# Side-chain swaps in a minibinder against a VOC family protein

The target was a VOC family protein from Eubacteriales, or possibly one domain of it. Its site combined a proline-rich loop with neighbouring strands bearing aromatic and amide side chains.

Target sequence: MMEQKLFTNRVMQVAILCRDIKKTTEAWAKFLGVPVPPIVTTAPYEKTQAVYRGEPCHARIYQSFFNFENIQYELISPMDDTPSVWLEYLEKNGEGLHHIAFGVKNMKETLEKLDAEGMPTVAKGEYTGGRYAYIDSVDQLTMMLELLEND

Starting 91-residue minibinder: MLERLKRLIRELIRDGKARIDGDTFTVTLNVGGERNDFTFPIPTSAAEARRVLLKLRHTALSVEQAFRQAGDAEGVERARRMVERVERALQ

In silico complex, binder last:
């Protein structure tokens, strides 16, 4: 029987909430000397099957990505006032750091272990080639955690 | 490095995915149904070519992630192929 690793110390992403993602993406591209990356919307609920606090979540966000040599840098802006892990954080805390993300190999077992340690899942969903989950971790760790599992 | 990047540029032009304008080249991709143009200088040395290839890799990875979030599996495959081509040129 093979023991699976349920958690890793490999941080792969940092994510920033902003209100004007076009302006912020352009500023970062200029600073880094790279072409402006695409700004996209997340796929609709039919594809993401997103859940927020145990309920179906139809919130969508704008995203853009920069790839530093050692970490992915994500910009996020909510598209509207639909409740979500992104909107509530932005309204409470303003622009700035939202989360760091870890890559994991067994999402379900990792979520169960974190829940048993008092850090249950706040939100989750699917993207092409993988899935994500946000963890109720701020009280214990002073940081919102995201887990990413790519296929 | 310089010749490998020049070969990649020629291949992209042949495939209708890039063009040269003076001392720059532009790679065009459709992301989310919208045209995206990414412009880079044409290098004159191996060191410049390496810097251009690293920026091209950065762009291709950003595009791949964008396709993943938008739910465009065919776009993800195309972006992965570009990353692989650029990484081979960097070796």
């Amino acid at each position: 029987m093979m023991e699976q690793k349920l958690f890793t110390n490999r941080v792969m992403q940092v994510a920033i909430l902003c209100r004007d993602i076009k302006k912020t993406t352009e500023a970062w591209a200029k600073f880094l000397g790279v072409p402006v990356p695409p700004i996209v919307t997340t796929a609709p609920y039919e594809k993401t099957q997103a859940v927020y606090r145990g309920e179906p979540c139809h919130a969508r966000i704008y995203q853009s990505f920069f790839n530093f040599e050692n970490i992915q840098y994500e910009l996020i802006s909510p598209m509207d006032d639909t409740p979500s892990v992104w909107l509530e954080y932005l309204e409470k805390n303003g622009e700035g750091l939202h989360h760091i993300a870890f890559g994991v190999k067994n999402m379900k077992e990792t979520l169960e272990k974190l829940d048993a340690e008092g850090m249950p899942t706040v939100a989750k969903g699917e993207y092409t080639g993988g899935r994500y989950a946000y963890i109720d971790s701020v009280d214990q760790l002073t940081m919102m955690l995201e887990l990413l599992e790519n296929d | 490095m310089l010749e490998r990047l020049k070969r990649l540029i020629r291949e992209l032009i042949r495939d209708g995915k890039a063009r040269i304008d003076g001392d720059t080249f532009t790679v065009t991709l459709n992301v989310g149904g919208e045209r995206n143009d990414f412009t880079f200088p044409i290098p004159t040395s191996a060191a410049e070519a390496r810097r251009v290839l690293l920026k091209l890799r950065h762009t291709a990875l950003s595009v791949e992630q964008a396709f993943r979030q938008a739910g465009d599996a065919e776009g993800v495959e195309r972006a992965r192929r570009m990353v692989e081509r650029v990484e081979r040129a960097l070796q």

Each variant was built on the running best, and every swap was in the binder. All structures and binding changes here were predicted by computation, not observed in experiments.

## 1. D21S and Q69M

Binder D21, in strand 1, had no steady target contact. Q69, in helix 2, hydrogen-bonded to target Q63 and lay against it and F65. Predicted binding was on par with the starting design, which remained the running best. M69 lost that bond but reached target Y127, perhaps an even trade of polar for nonpolar contact.

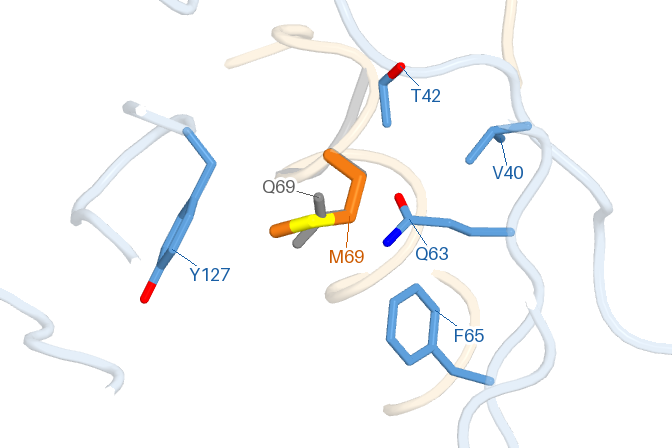
Q69M near target Q63, F65 and Y127, with the old side chain gray, the new one orange and target residues blue. Throughout, dashed lines are the polar contacts of just the one model drawn; the text follows the consensus of the predictions, so the two can differ.

## 2. F38R and A66K

Binder F38, in strand 3, covered target P35 and P38, while A66, in helix 2, touched target V40. The modelled interface was far less stable, with no reliable pose. Either long, charged side chain may have suited this nonpolar loop poorly.

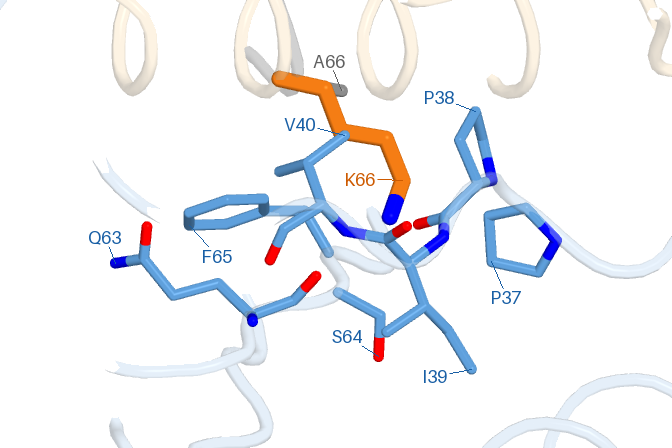
A66K overlaid on the earlier pose, near target P38, V40 and F65.

## 3. N36I and Q65T

Binder N36, in strand 3, grazed target P38, and Q65, in helix 2, rested against target F65 and Q72. What the swaps produced was much weaker predicted binding. No dependable pose emerged, but a short, branched threonine might lack glutamine's reach and fit the helix less well.

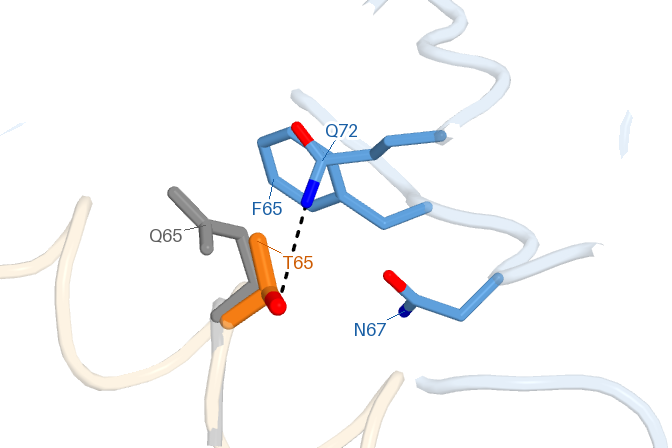
Q65T beside target F65, N67 and Q72.

## 4. T59V and R68A

In binder helix 2, T59 brushed target P35, and R68 hydrogen-bonded to the backbone of target T128 through both side chain and backbone. The change seemed to hurt predicted binding. A68 kept only the backbone bond, though it touched T128, and binder F38 lost contact with target P38. Either loss could have mattered.

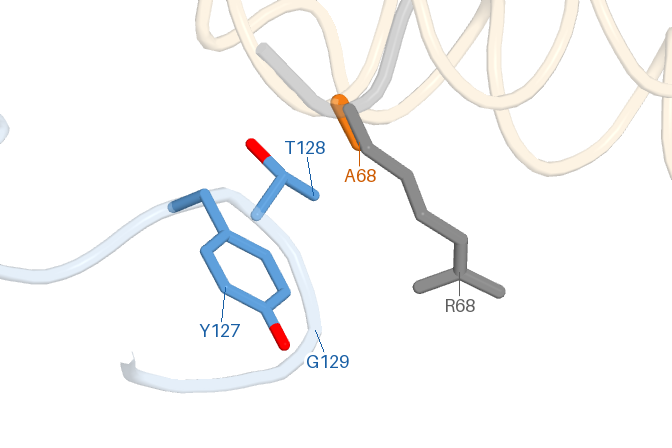
R68A beside target Y127, T128 and G129.

## 5. V31W and T39V

Binder V31, in strand 2, leaned on target P38, while T39, in strand 3, scarcely reached target P35. The computed call was weakened binding. W31 met target V40 instead of P38, suggesting that the bulky ring did not fit valine's place. V39 stayed marginal.

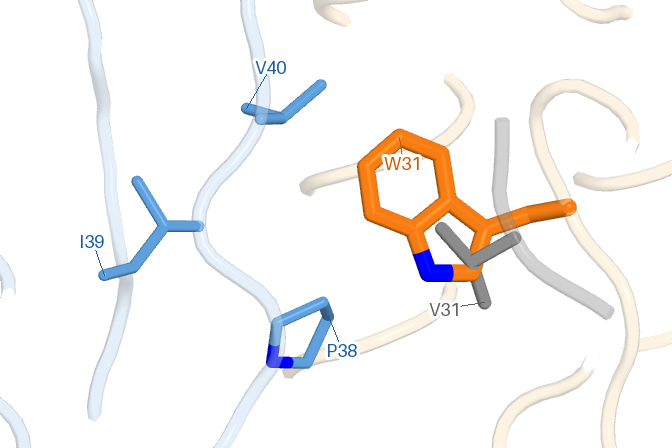
V31W near target P38, I39 and V40.

## 6. N36Y and V63I

Binder N36 skimmed target P38, and V63, in helix 2, sat against the same proline. This variant was expected to bind more weakly than the running best. Both new residues contacted the proline, but binder Q69 lost its hydrogen bond to target Q63. Added bulk may have nudged the helix.

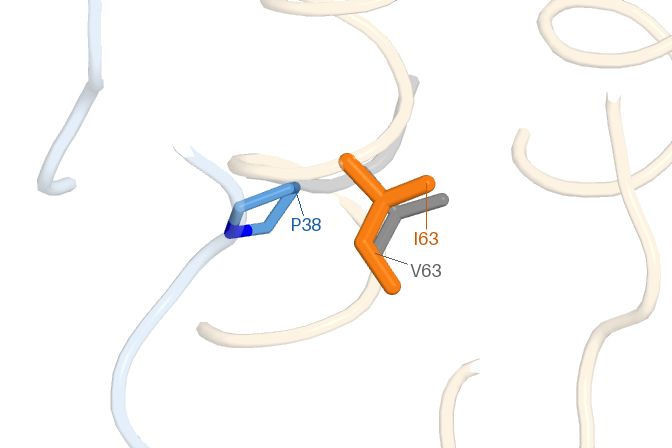
V63I beside target P38.

## 7. S62A and Q65N

Binder S62, in helix 2, hydrogen-bonded to target N67 and the backbone of target F65, while Q65 touched target F65 and Q72. The interface afterwards was predicted to be far less stable. A62, lacking a hydroxyl, made neither bond, and the shorter N65 no longer reached target Q72. Both losses plausibly loosened the hold on the target's strands.

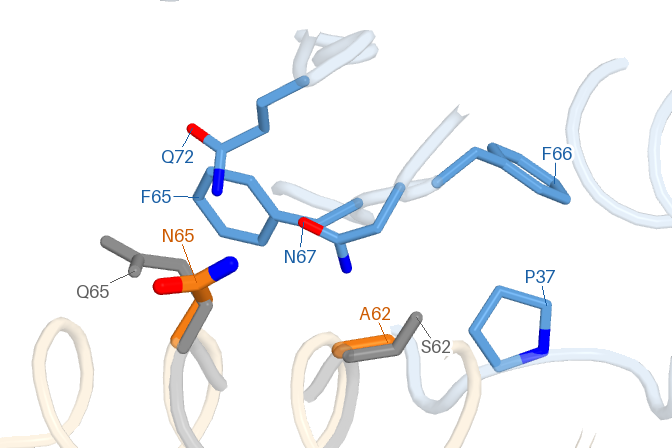
S62A and Q65N near target F65, N67 and Q72.

## 8. F38M and T39V

Binder F38 lay across target P35 and P38, with T39 at the fringe of P35. The pair produced tighter predicted binding and became the running best. M38 kept both prolines and added target P37, binder N36 settled against target P38, and V39 remained peripheral. Flexible methionine may have followed the loop more closely, though neither swap was tested alone.

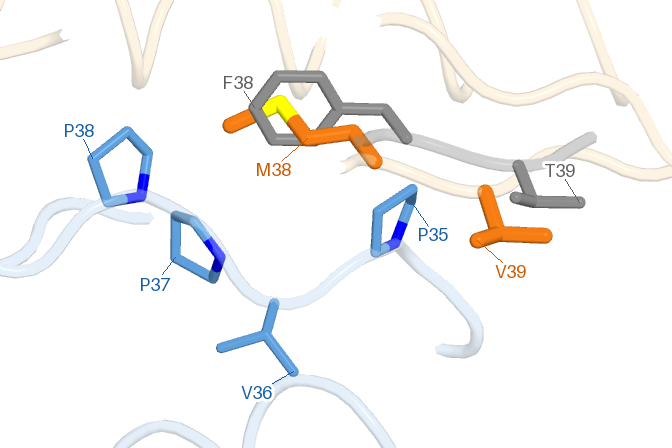
F38M and T39V along target P35, P37 and P38.

## 9. Q69M and A70V

Binder Q69 still touched target Q63 and F65, now without a hydrogen bond to Q63. Its helix neighbour A70 grazed target T41 and A43. The change seemed to help predicted binding, and both swaps were carried forward. M69 added target Y127 and V70 met target V40, although binder G71 lost a backbone bond to target K47. Unlike in variant 1, methionine sacrificed no side-chain bond, which might explain the difference, as might valine's added packing.

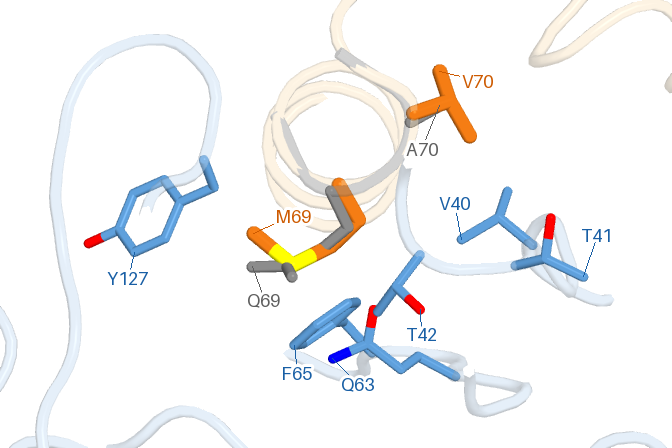
Q69M and A70V among target V40, Q63, F65 and Y127.

## 10. H58A and A66N

Binder H58, in helix 2, nestled against target V34, F66 and N67 and hydrogen-bonded to the N67 backbone. Binder A66 touched target P38 and V40. The variant was expected to bind far more weakly and could not be placed reliably. Removing the ring, crowding the loop with an amide, or both could have been responsible.

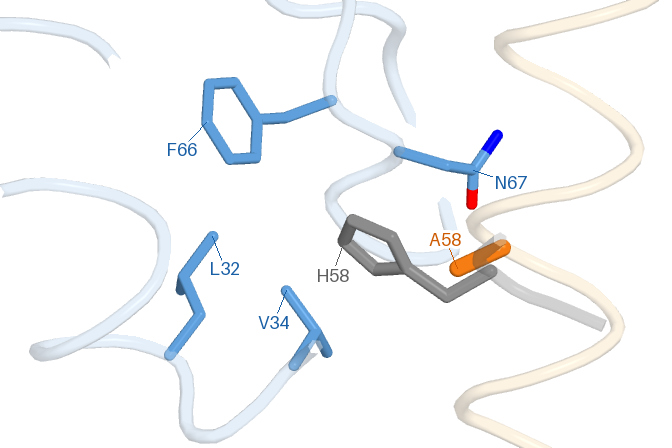
H58A overlaid on the earlier pose, near target V34, F66 and N67.

## 11. V39T and L56M

Binder V39 only brushed target P35, and L56, in helix 2, had no steady target contact. The modelled interface was more stable, making this the running best. The restored T39 stayed marginal and M56 made no lasting contact, but binder K55 regained packing against target G33 and V34. Any benefit was presumably indirect.

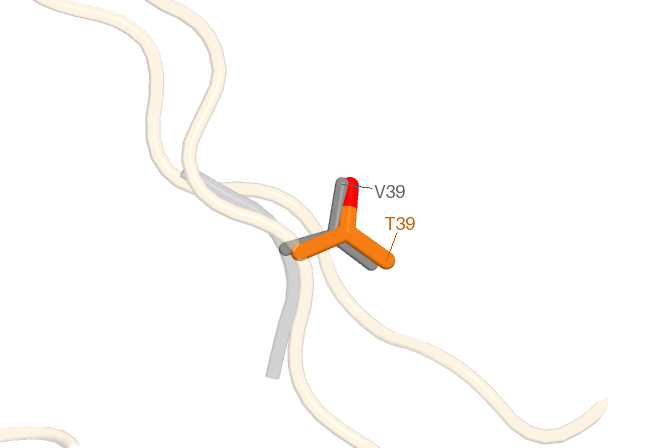
V39T, with no target residue close enough to draw.

## 12. M38I and A66Y

Binder M38 rested on target P35 and P38, and A66 also met that second proline. The swaps produced much weaker predicted binding, with no trustworthy pose. Tyrosine may have been too large for alanine's space, though branched isoleucine could have contributed.

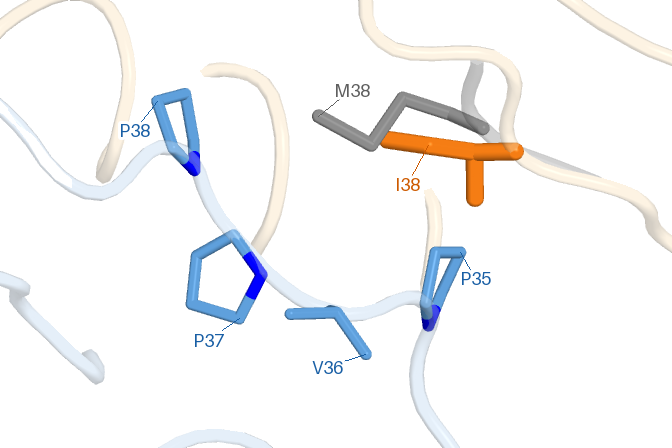
M38I overlaid on the earlier pose, along target P35, P37 and P38.

## 13. M38G and A66L

Binder M38 and A66 both bordered target P38, with M38 also covering P35. The change seemed to hurt predicted binding severely, leaving the binder's placement uncertain. Glycine offered the prolines no side chain and could have destabilized the strand, while leucine may have crowded the interface.

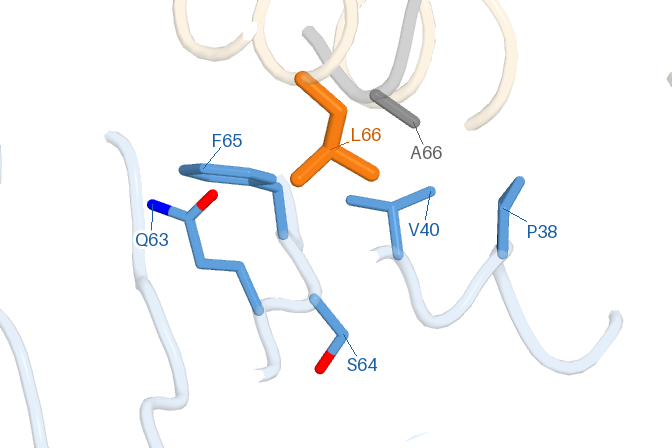
A66L overlaid on the earlier pose, near target P38, V40 and F65.

## 14. I20V and M38F

Binder I20, in strand 1, made no lasting target contact, while M38 spanned target P35 and P38. The computed call was roughly unchanged binding, so the running best stayed. F38 touched the same prolines and V20 gained nothing. Either hydrophobic residue apparently served at position 38, which cautioned against crediting methionine alone for variant 8.

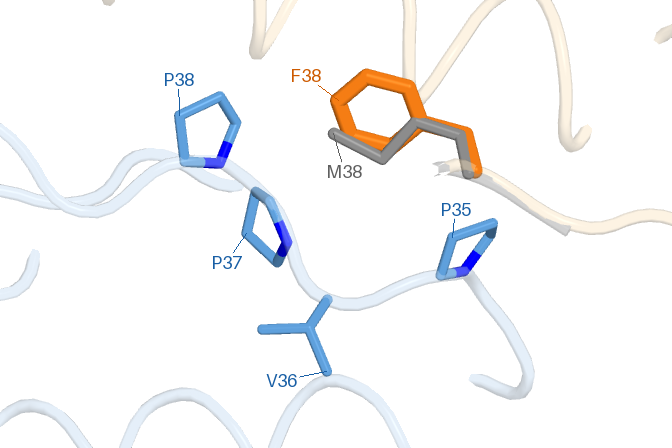
M38F along target P35, P37 and P38.

## 15. L61M and S62N

In binder helix 2, L61 lay against target N67, and S62 hydrogen-bonded to the backbone of target F65. Weaker binding than the running best was predicted. M61 kept its contact, while N62 bonded to the target N67 backbone instead and touched target P37, F65 and F66. Those additions may not have compensated for serine's original bond.

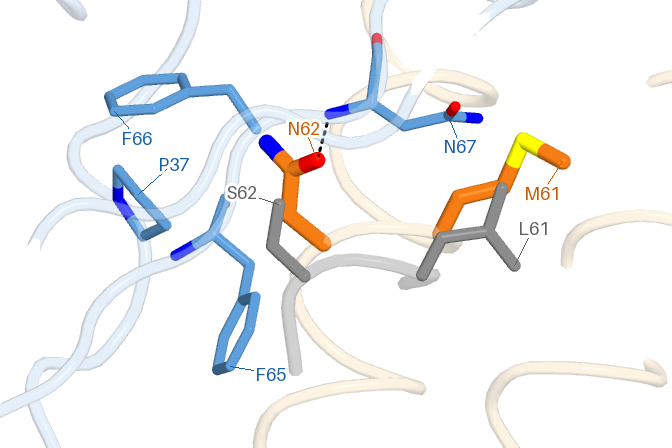
S62N and L61M near target P37, F65, F66 and N67.

## 16. T39W and L61V

Binder T39 skimmed target P35, and L61 touched target N67. The modelled interface was far less stable, and no convincing pose remained to explain why. Valine might have shortened the reach or strained the helix, or tryptophan might have obstructed the loop.

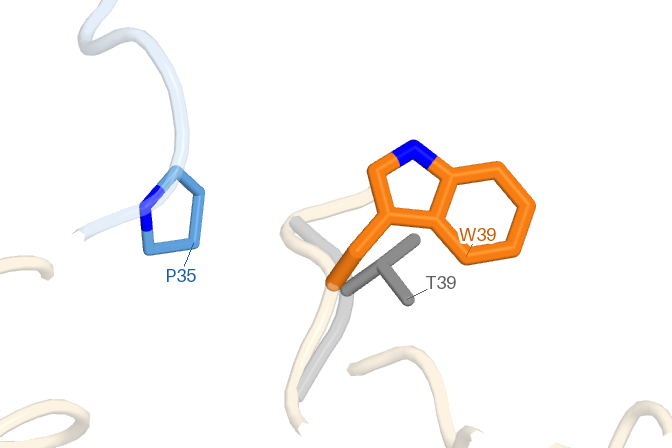
T39W overlaid on the earlier pose, beside target P35.

## The overall best design

Variant 11 was the overall best, carrying F38M, L56M, Q69M and A70V. It was predicted to bind far better than the start, with a confidently modelled interface.

Final sequence: MLERLKRLIRELIRDGKARIDGDTFTVTLNVGGERNDMTFPIPTSAAEARRVLLKMRHTALSVEQAFRMVGDAEGVERARRMVERVERALQ

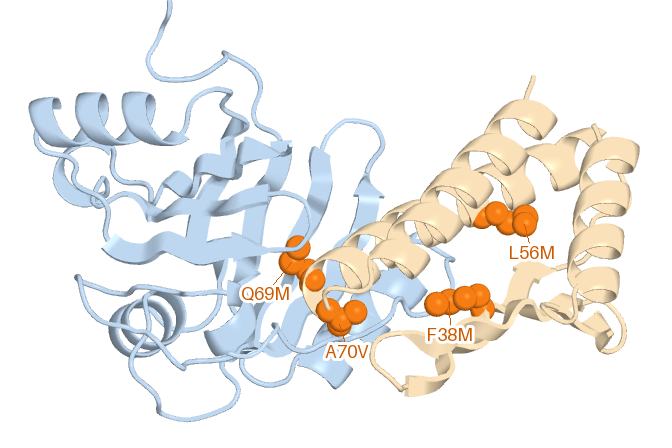
The final complex, with the target pale blue, the binder pale orange and side chains that differ from the start as orange spheres.

## What this target wants from a binder

Along the target's proline-rich loop, the predictions favored nonpolar cover: methionine or phenylalanine at binder position 38, supported by V31, F40 and V63. They also favored binder M69 and V70 together, reaching target Y127 and V40. Against the target's strands, the favored design kept binder H58 and S62 for hydrogen bonds to the target backbone, with L61 and Q65 long enough to pack beside them.

Because swaps came in pairs, individual blame remained an inference. The predictions nevertheless argued against shortening binder H58, L61, Q65 or R68, replacing S62, enlarging V31 or V63, or putting arginine or glycine at position 38. Most consistently, they favored a small alanine at binder position 66, as every variant with a larger residue there fared far worse.